The starting design is a 66-residue minibinder set against the tRNA nuclease CdiA C-terminal domain-containing protein from Bacteria candidate phyla. All structures and effects on binding described here come from computation, and none has been measured.

Target sequence: MKKGIITKEIGASPNYDENKAGDYFANLGYDIFFLTISKTLHHTSPDIEMCDKKWEIKTPKGNGKYTIEHLIQHASKQSKYIIIDLRQCKMSESKALSKIQTESSLRKVIKTVLVITKSKNLLILKGKFGNMKA

Starting binder sequence: MPSPAERARAALRRLIERLESGEISADEADRILERILPALGIFNEPGAEEDQALLQRFFQALIARQ

Co-folded model of the target and the binder:
């Protein structure tokens, strides 16, 4: 079993949650490259590069009525490729997955949504990843 | 001998049918799904693509009920 390599752009400062998500994919064998914040006006940077795509990582922790909606809306402005890590989420997993599915379906700009479940499984809720698709 | 994943997949198919027919409520369907999720959609395991497709069908049925 070959684990992926984690590297980072000079100046990148991934937080705890981003490191946990990166570690998850590295343990599956994917190379992870953490990106730094862009200084370009009106430009935002996704969190990582993996599989020749740039991904935004979101780690919901609350159980508020609009937590998932706001999180997906924000993520969609930063990348077409979104990773959601539910391992720290207080919302029931089925409810969170339902909301993620609904919000992702509403936004054509979103191409791929990956979800790390509380049981540490990887689900593809939109698009494809590796040799699997939604 | 069906594996845990195969049993979860069969349970999900039955759940979808019950939800689509109106036999159970959306809330009851959510609770049942939560019990089968841990064995479902194991990445790169046989049947994972079918699990993804079944989940899509489940959520579409759930949305239609709301």
């Amino acid at each position: 079993m070959k684990k992926g390599i984690i590297t980072k752009e000079i100046g990148a400062s991934p937080n705890y949650d981003e490191n946990k998500a990166g570690d998850y994919f590295a343990n599956l064998g994917y190379d992870i490259f953490f990106l730094t914040i862009s200084k370009t006006l009106h430009h935002t940077s996704p969190d990582i590069e993996m599989c020749d795509k740039k991904w935004e990582i979101k780690t919901p922790k609350g159980n508020g009525k609009y937590t998932i909606e706001h999180l997906i809306q924000h993520a969609s402005k930063q990348s077409k490729y979104i990773i959601i890590d539910l391992r720290q989420c207080k919302m029931s997993e089925s409810k969170a997955l339902s909301k993620i599915q609904t919000e992702s379906s509403l936004r054509k700009v979103i191409k791929t949504v990956l979800v790390i479940t509380k049981s540490k499984n990887l689900l593809i809720l939109k698009g494809k990843f590796g040799n699997m698709k939604a | 001998m069906p594996s845990p994943a195969e049993r979860a997949r069969a349970a999900l198919r039955r759940l979808i049918e019950r939800l689509e027919s109106g036999e159970i409520s959306a809330d009851e369907a959510d609770r049942i799904l939560e019990r089968i999720l841990p064995a479902l959609g194991i990445f790169n395991e046989p049947g994972a693509e079918e699990d993804q497709a079944l989940l899509q069908r489940f959520f579409q049925a759930l949305i239609a009920r709301q």

The binder meets the target through its second and third helices and the loop between them. From helix 2, D30, L33, E34 and L37 gather around target E93, S94 and L97. In the loop, the L40 backbone hydrogen-bonds to target N121, and F43 rests against target L122, F129 and M132. From helix 3, A48 touches target M132, L55 touches target L123, and Q52 and Q56 hydrogen-bond to the backbone of a target strand. F59 lies against L97, S98 and Q101 of the target helix. Each set of binder mutations is made on the working design, the best one so far, and compared with it.

N44→K is predicted to impair binding. Binder N44 sits in the loop and only grazes target M132. The lysine variant cannot be placed reliably on the target, and so faint an original contact does not explain the loss. N44 stays.

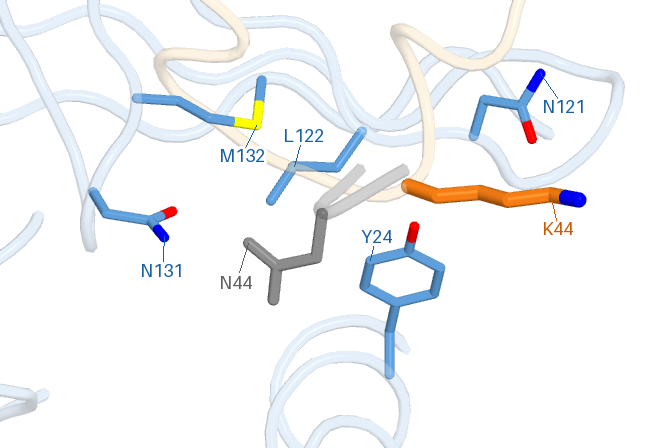
N44→K overlaid on the earlier pose near target N121 and M132, with the old side chain gray, the new one orange and target residues blue. Each close-up shows one of several predicted models, with close polar atoms joined by dashes; a bond that most other predictions lack is treated as absent in the text.

Q52→K comes out behind in the prediction. Binder Q52 lies against target L123, I124 and M132 and hydrogen-bonds to the I124 backbone. The variant's position is uncertain, but a charged amine is probably a poor substitute for a neutral amide among these greasy side chains.

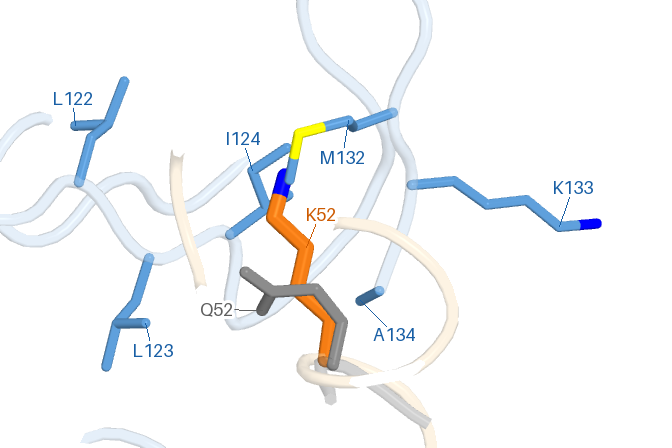
Q52→K overlaid on the earlier pose, with target L123, I124 and M132.

Q52→D is predicted to weaken binding sharply, and it too yields no dependable model of the complex. Aspartate is shorter than glutamine and cannot donate a hydrogen bond. With both charges faring badly, the site appears to suit a neutral side chain that can reach the target backbone, and Q52 is kept.

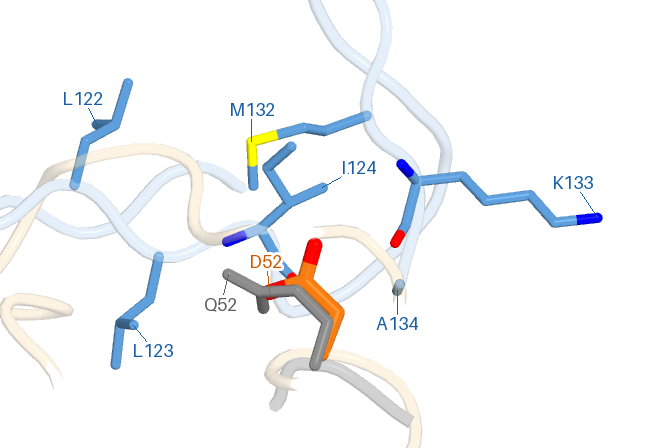
Q52→D overlaid on the earlier pose, with target L122, L123 and I124.

With E34→M, predicted binding weakens. Binder E34, on helix 2, hydrogen-bonds to the backbone of target E93. How the variant sits is unresolved, but methionine has no carboxylate to accept such a bond, which may account for the loss. The mutation is dropped.

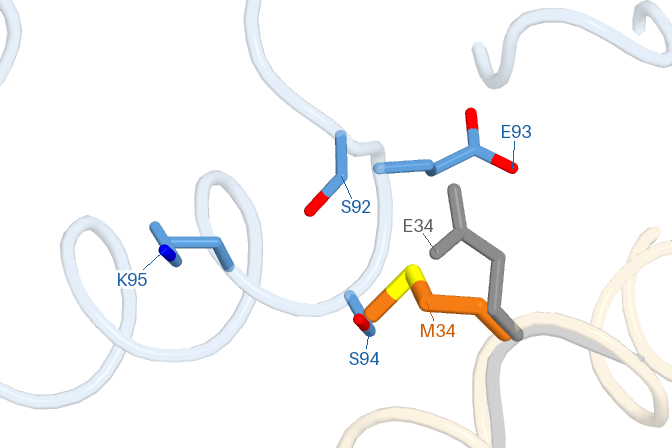
E34→M overlaid on the earlier pose, beside target S92, E93 and S94.

E34→D/I42→L is predicted to improve binding. Binder D34 keeps the carboxylate on a shorter arm, trading the bond to the target E93 backbone for one to the backbone of target S94, which it also touches. In the loop, L42 settles against target N121, which I42 only skimmed. Binder D30 exchanges its backbone hydrogen bond to target S94 for simple contact, and binder L37 loses touch with that serine. Either mutation could supply the gain, and both enter the working design.

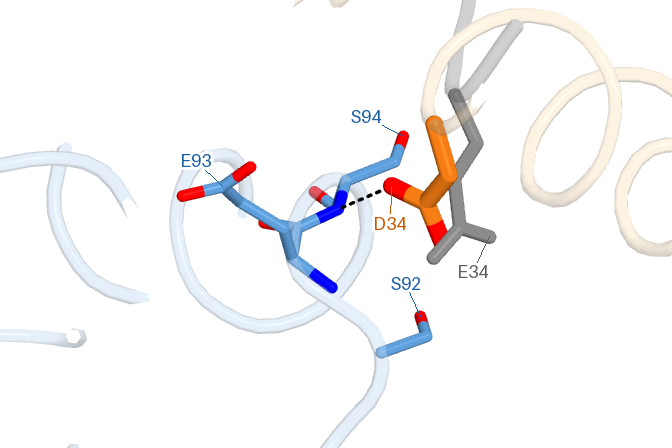
E34→D beside target S92, E93 and S94.

F59→L/Q60→N comes out ahead in the prediction. The smaller binder L59 still meets target L97 and S98 but gives up target Q101. That glutamine now hydrogen-bonds to binder N60, where Q60 had no lasting contact, and touches binder I63. The binder L42 backbone also gains a bond to target N121, while helix 2 loses some contact with target S94 and L97. Leucine may leave room for neighbors to engage the glutamine, though the two effects cannot be separated. Both mutations are carried forward.

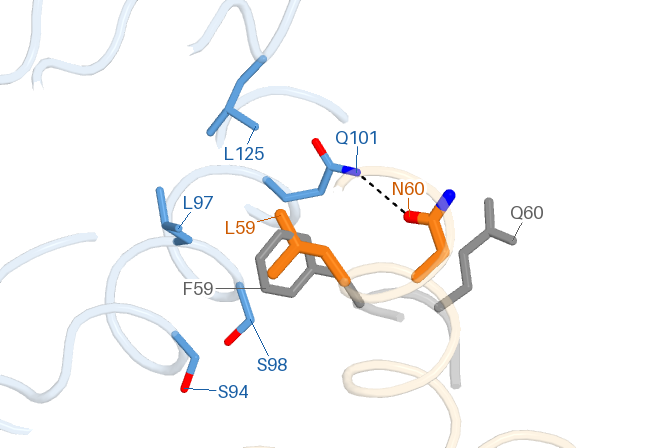
F59→L/Q60→N with target L97, S98 and Q101.

F43→Y leaves predicted binding about the same. Either ring at this binder loop position nestles among target L122, I124, F129 and M132, and the tyrosine hydroxyl adds a hydrogen bond to target Y30. The new bond may merely repay the cost of taking the hydroxyl out of water. The working design keeps F43.

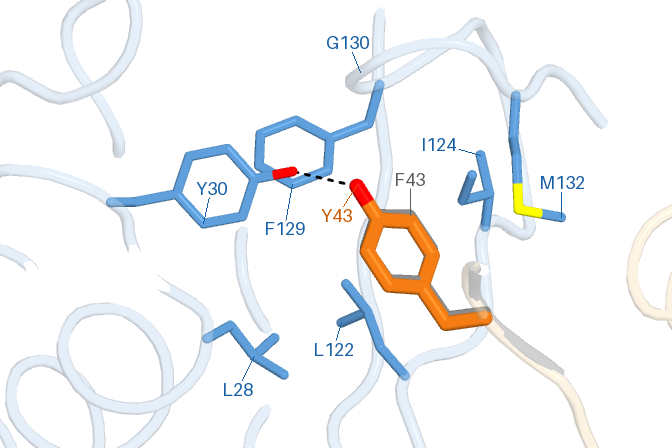
F43→Y among target Y30, L122, I124, F129 and M132.

A48→I/I63→Q is predicted to impair binding severely. These positions lie toward opposite ends of binder helix 3, with A48 against target M132 and I63 against target Q101. The variant has no trustworthy placement. A branched isoleucine may crowd the methionine, or glutamine may replace a useful nonpolar surface, and neither mutation is adopted.

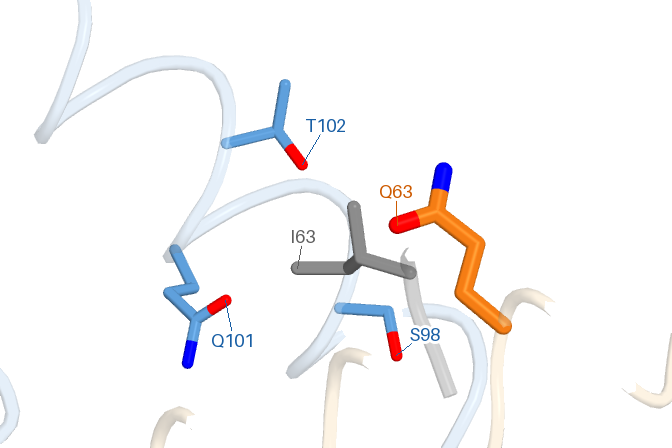
I63→Q near target S98, Q101 and T102.

A48→E/L59→I falls far behind in the prediction. Binder E48 hardly reaches target M132, where alanine sat snugly, and I59 touches target L97 and Q101 in place of L97 and S98. Binder D30 and L62 pick up contact with target S94, but the loop's backbone bonds to target N121 disappear, as does the bond from binder Q56 to target Q101. Such scattered changes suggest that the binder shifts, although either mutation could be the cause. Both are discarded.

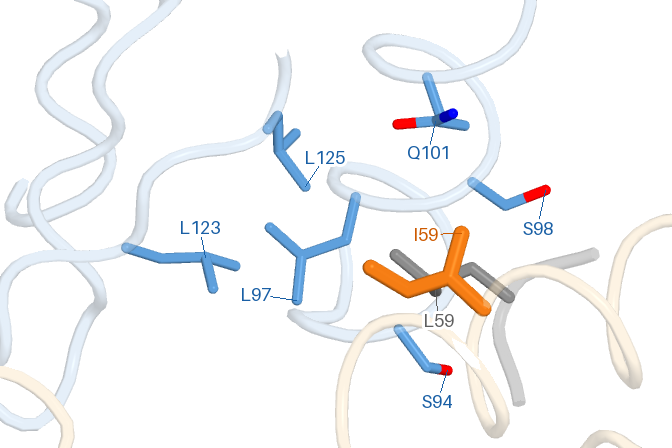
L59→I with target L97, S98 and Q101.

For A48→D/E49→L, the prediction is much weaker binding. Binder A48 and E49 both touch target M132 in the working design, and the variant cannot be positioned with any certainty. Isoleucine, glutamate and aspartate at position 48 have each accompanied a large loss. This hints that a small side chain fits best, but each came with a second mutation. A48 and E49 remain.

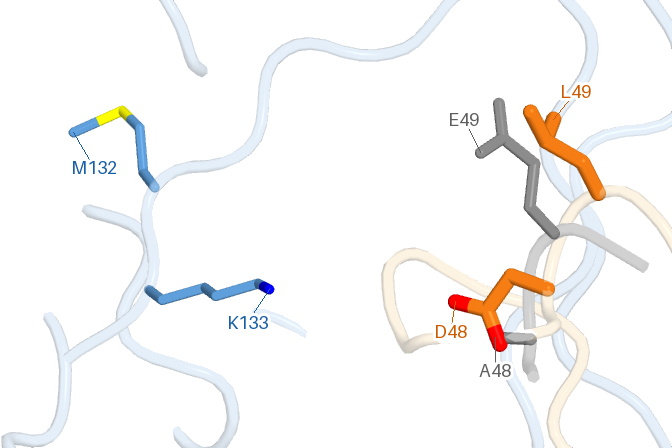
A48→D/E49→L beside target M132 and K133.

F43→D/I63→Y is predicted to weaken binding greatly. The variant's placement is unreliable, so its contacts are unknown. Aspartate at binder position 43 swaps a ring for a small charged group in the hydrophobic patch of target L122, I124, F129 and M132, a plausible source of harm. Tyrosine may also be too bulky where binder I63 meets target Q101. The pair is set aside.

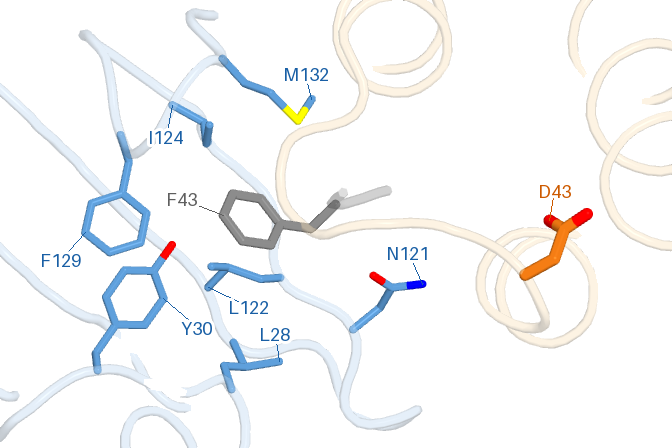
F43→D overlaid on the earlier pose, among target L122, I124, F129 and M132.

D30→H is predicted to strengthen binding substantially. Binder D30 offers a hydrogen bond to target S94. Histidine keeps that bond, lies against target S94 and K95, and also bonds to the K95 backbone. Nearby, binder D34 gains contact with target S92 and hydrogen bonds to both that serine and the target E93 backbone. The imidazole ring combines a broad surface with hydrogen-bonding nitrogens, which probably helps seat helix 2 against the start of the target helix. This gain belongs to a single mutation, and H30 joins the working design.

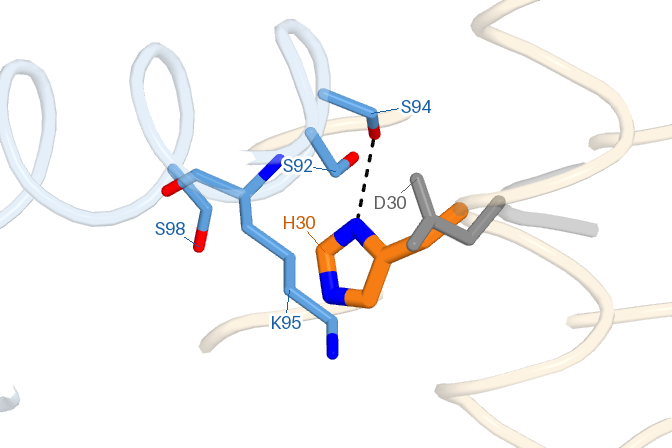
D30→H with target S92, S94 and K95.

F43→Y, now made alongside binder H30, again has no clear effect on predicted binding. The ring keeps its contacts with target L122, I124, F129 and M132, and the hydroxyl again bonds to target Y30. An extra hydrogen bond need not make a better design, and F43 is retained.

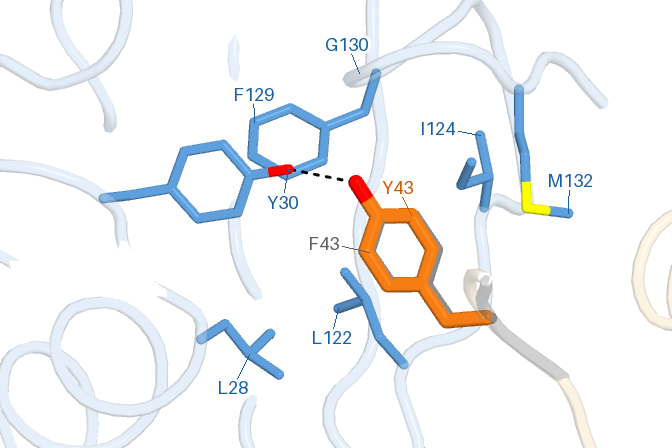
F43→Y with target Y30, L122, F129 and M132.

L37→K/L59→T comes out far behind in the prediction. Binder L37 touches target E93 and L97, while binder L59 now covers target L97, S98 and Q101. The variant gives no reliable arrangement to inspect. Both mutations put polar groups where leucines flank target L97, so lost hydrophobic contact is a reasonable inference, though each one's share is unknown. The leucines stay.

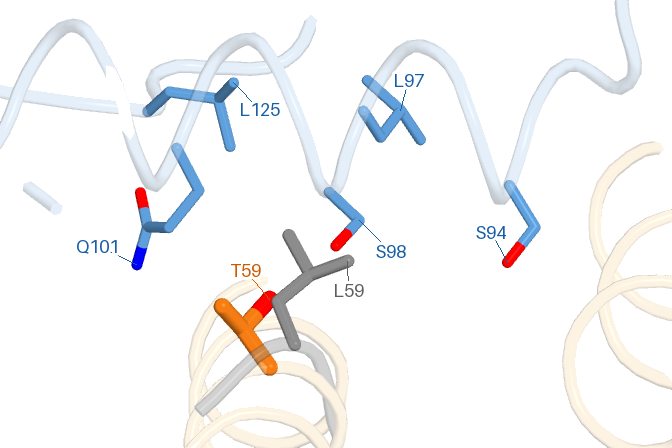
L59→T overlaid on the earlier pose, with target L97, S98 and Q101.

L33→H is predicted to impair binding markedly. Binder L33 rests against target S94, and histidine preserves that contact while adding a hydrogen bond to the serine. However, binder D34 loses its close fit against target S92, and binder Q52 loses a bond to the target L122 backbone. The rigid, polar ring may disturb how the helices sit, although the contacts only partly explain so large a loss. L33 is kept.

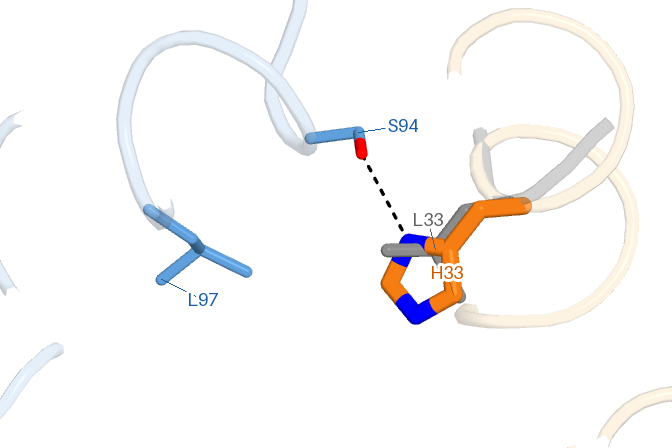
L33→H beside target S94 and L97.

I32→E makes little difference to predicted binding. This position is on binder helix 2, but neither side chain keeps up any contact with the target, which probably explains the tolerance. Binder L37 loses contact with target L97 at no evident cost. The working design is unchanged.

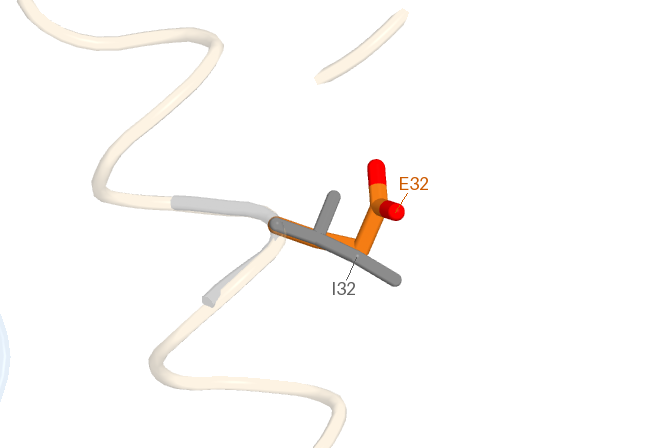
I32→E, with no target residue close enough to be drawn.

With L59→R/L62→S, predicted binding weakens steeply. Binder R59 keeps leucine's contacts with target L97, S98 and Q101, extends to target L125 and hydrogen-bonds to Q101. S62 loses the slight contact that binder L62 had with target S94 and S98. Helix 2 gains interactions with target S94, but binder Q56 loses its bond to the target L125 backbone, and binder I63 leaves target Q101 and T102. Arginine may displace its neighbors, or serine may weaken the helix. Neither is kept.

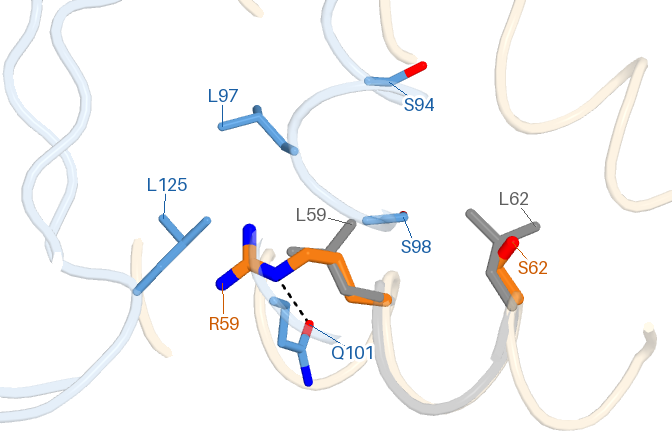
L59→R/L62→S with target L97, S98, Q101 and L125.

F43→M/L59→F is predicted to impair binding heavily. Binder M43 holds on to target L122 and M132 but misses I124 and F129, suggesting that it fills the patch less well than a ring. F59 touches the same target residues as leucine, yet binder N60 and I63 both lose target Q101, and binder A48 loses target M132. Crowding by phenylalanine would fit the earlier gain with F59→L/Q60→N, but neither comparison isolates it. Both mutations are rejected.

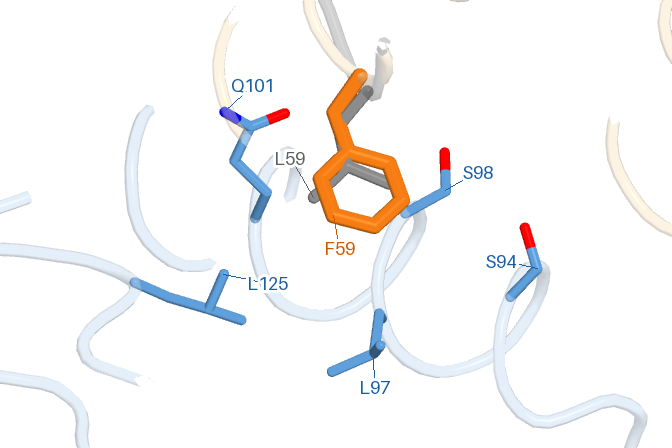
L59→F with target L97, S98 and Q101.

The best design overall carries D30→H/E34→D/I42→L/F59→L/Q60→N. It is predicted to bind much better than the starting design, and its interface is modelled with confidence.

Final binder sequence: MPSPAERARAALRRLIERLESGEISADEAHRILDRILPALGLFNEPGAEEDQALLQRFLNALIARQ

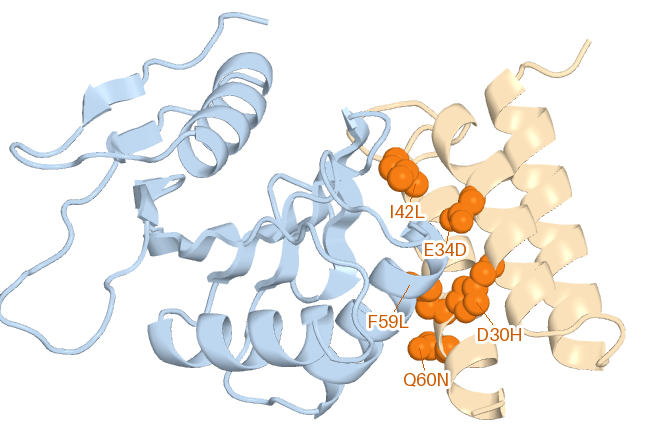
The final complex, with the target pale blue, the binder pale orange and the side chains that differ from the start shown as orange spheres.

Around target S92 to K95, the predictions favor side chains that combine close fit with hydrogen bonding: histidine at binder position 30, the best-supported single gain, and a carboxylate at 34, aspartate in the best design. Between them, position 33 favors leucine over histidine. At target L97, they favor leucines at binder positions 37 and 59, with N60 and I63 engaging target Q101, although this evidence comes from paired mutations.

On the other side of the site, the predictions favor an aromatic ring at binder position 43, phenylalanine or tyrosine, for the patch of target L122, I124, F129 and M132. Neutral glutamine at 52 bonds to the target backbone, as does the unvaried Q56, while binder L40 and L42 hold the loop against target N121. A small residue at 48 seems to suit target M132. The changes to avoid are a charge at 52, methionine at 34, lysine at 44 and histidine at 33, and, less certainly, polar replacements at 37 and 59, loss of the ring at 43, or added bulk at 48 and 59. A new hydrogen bond is not enough by itself, particularly when the established contacts around it give way.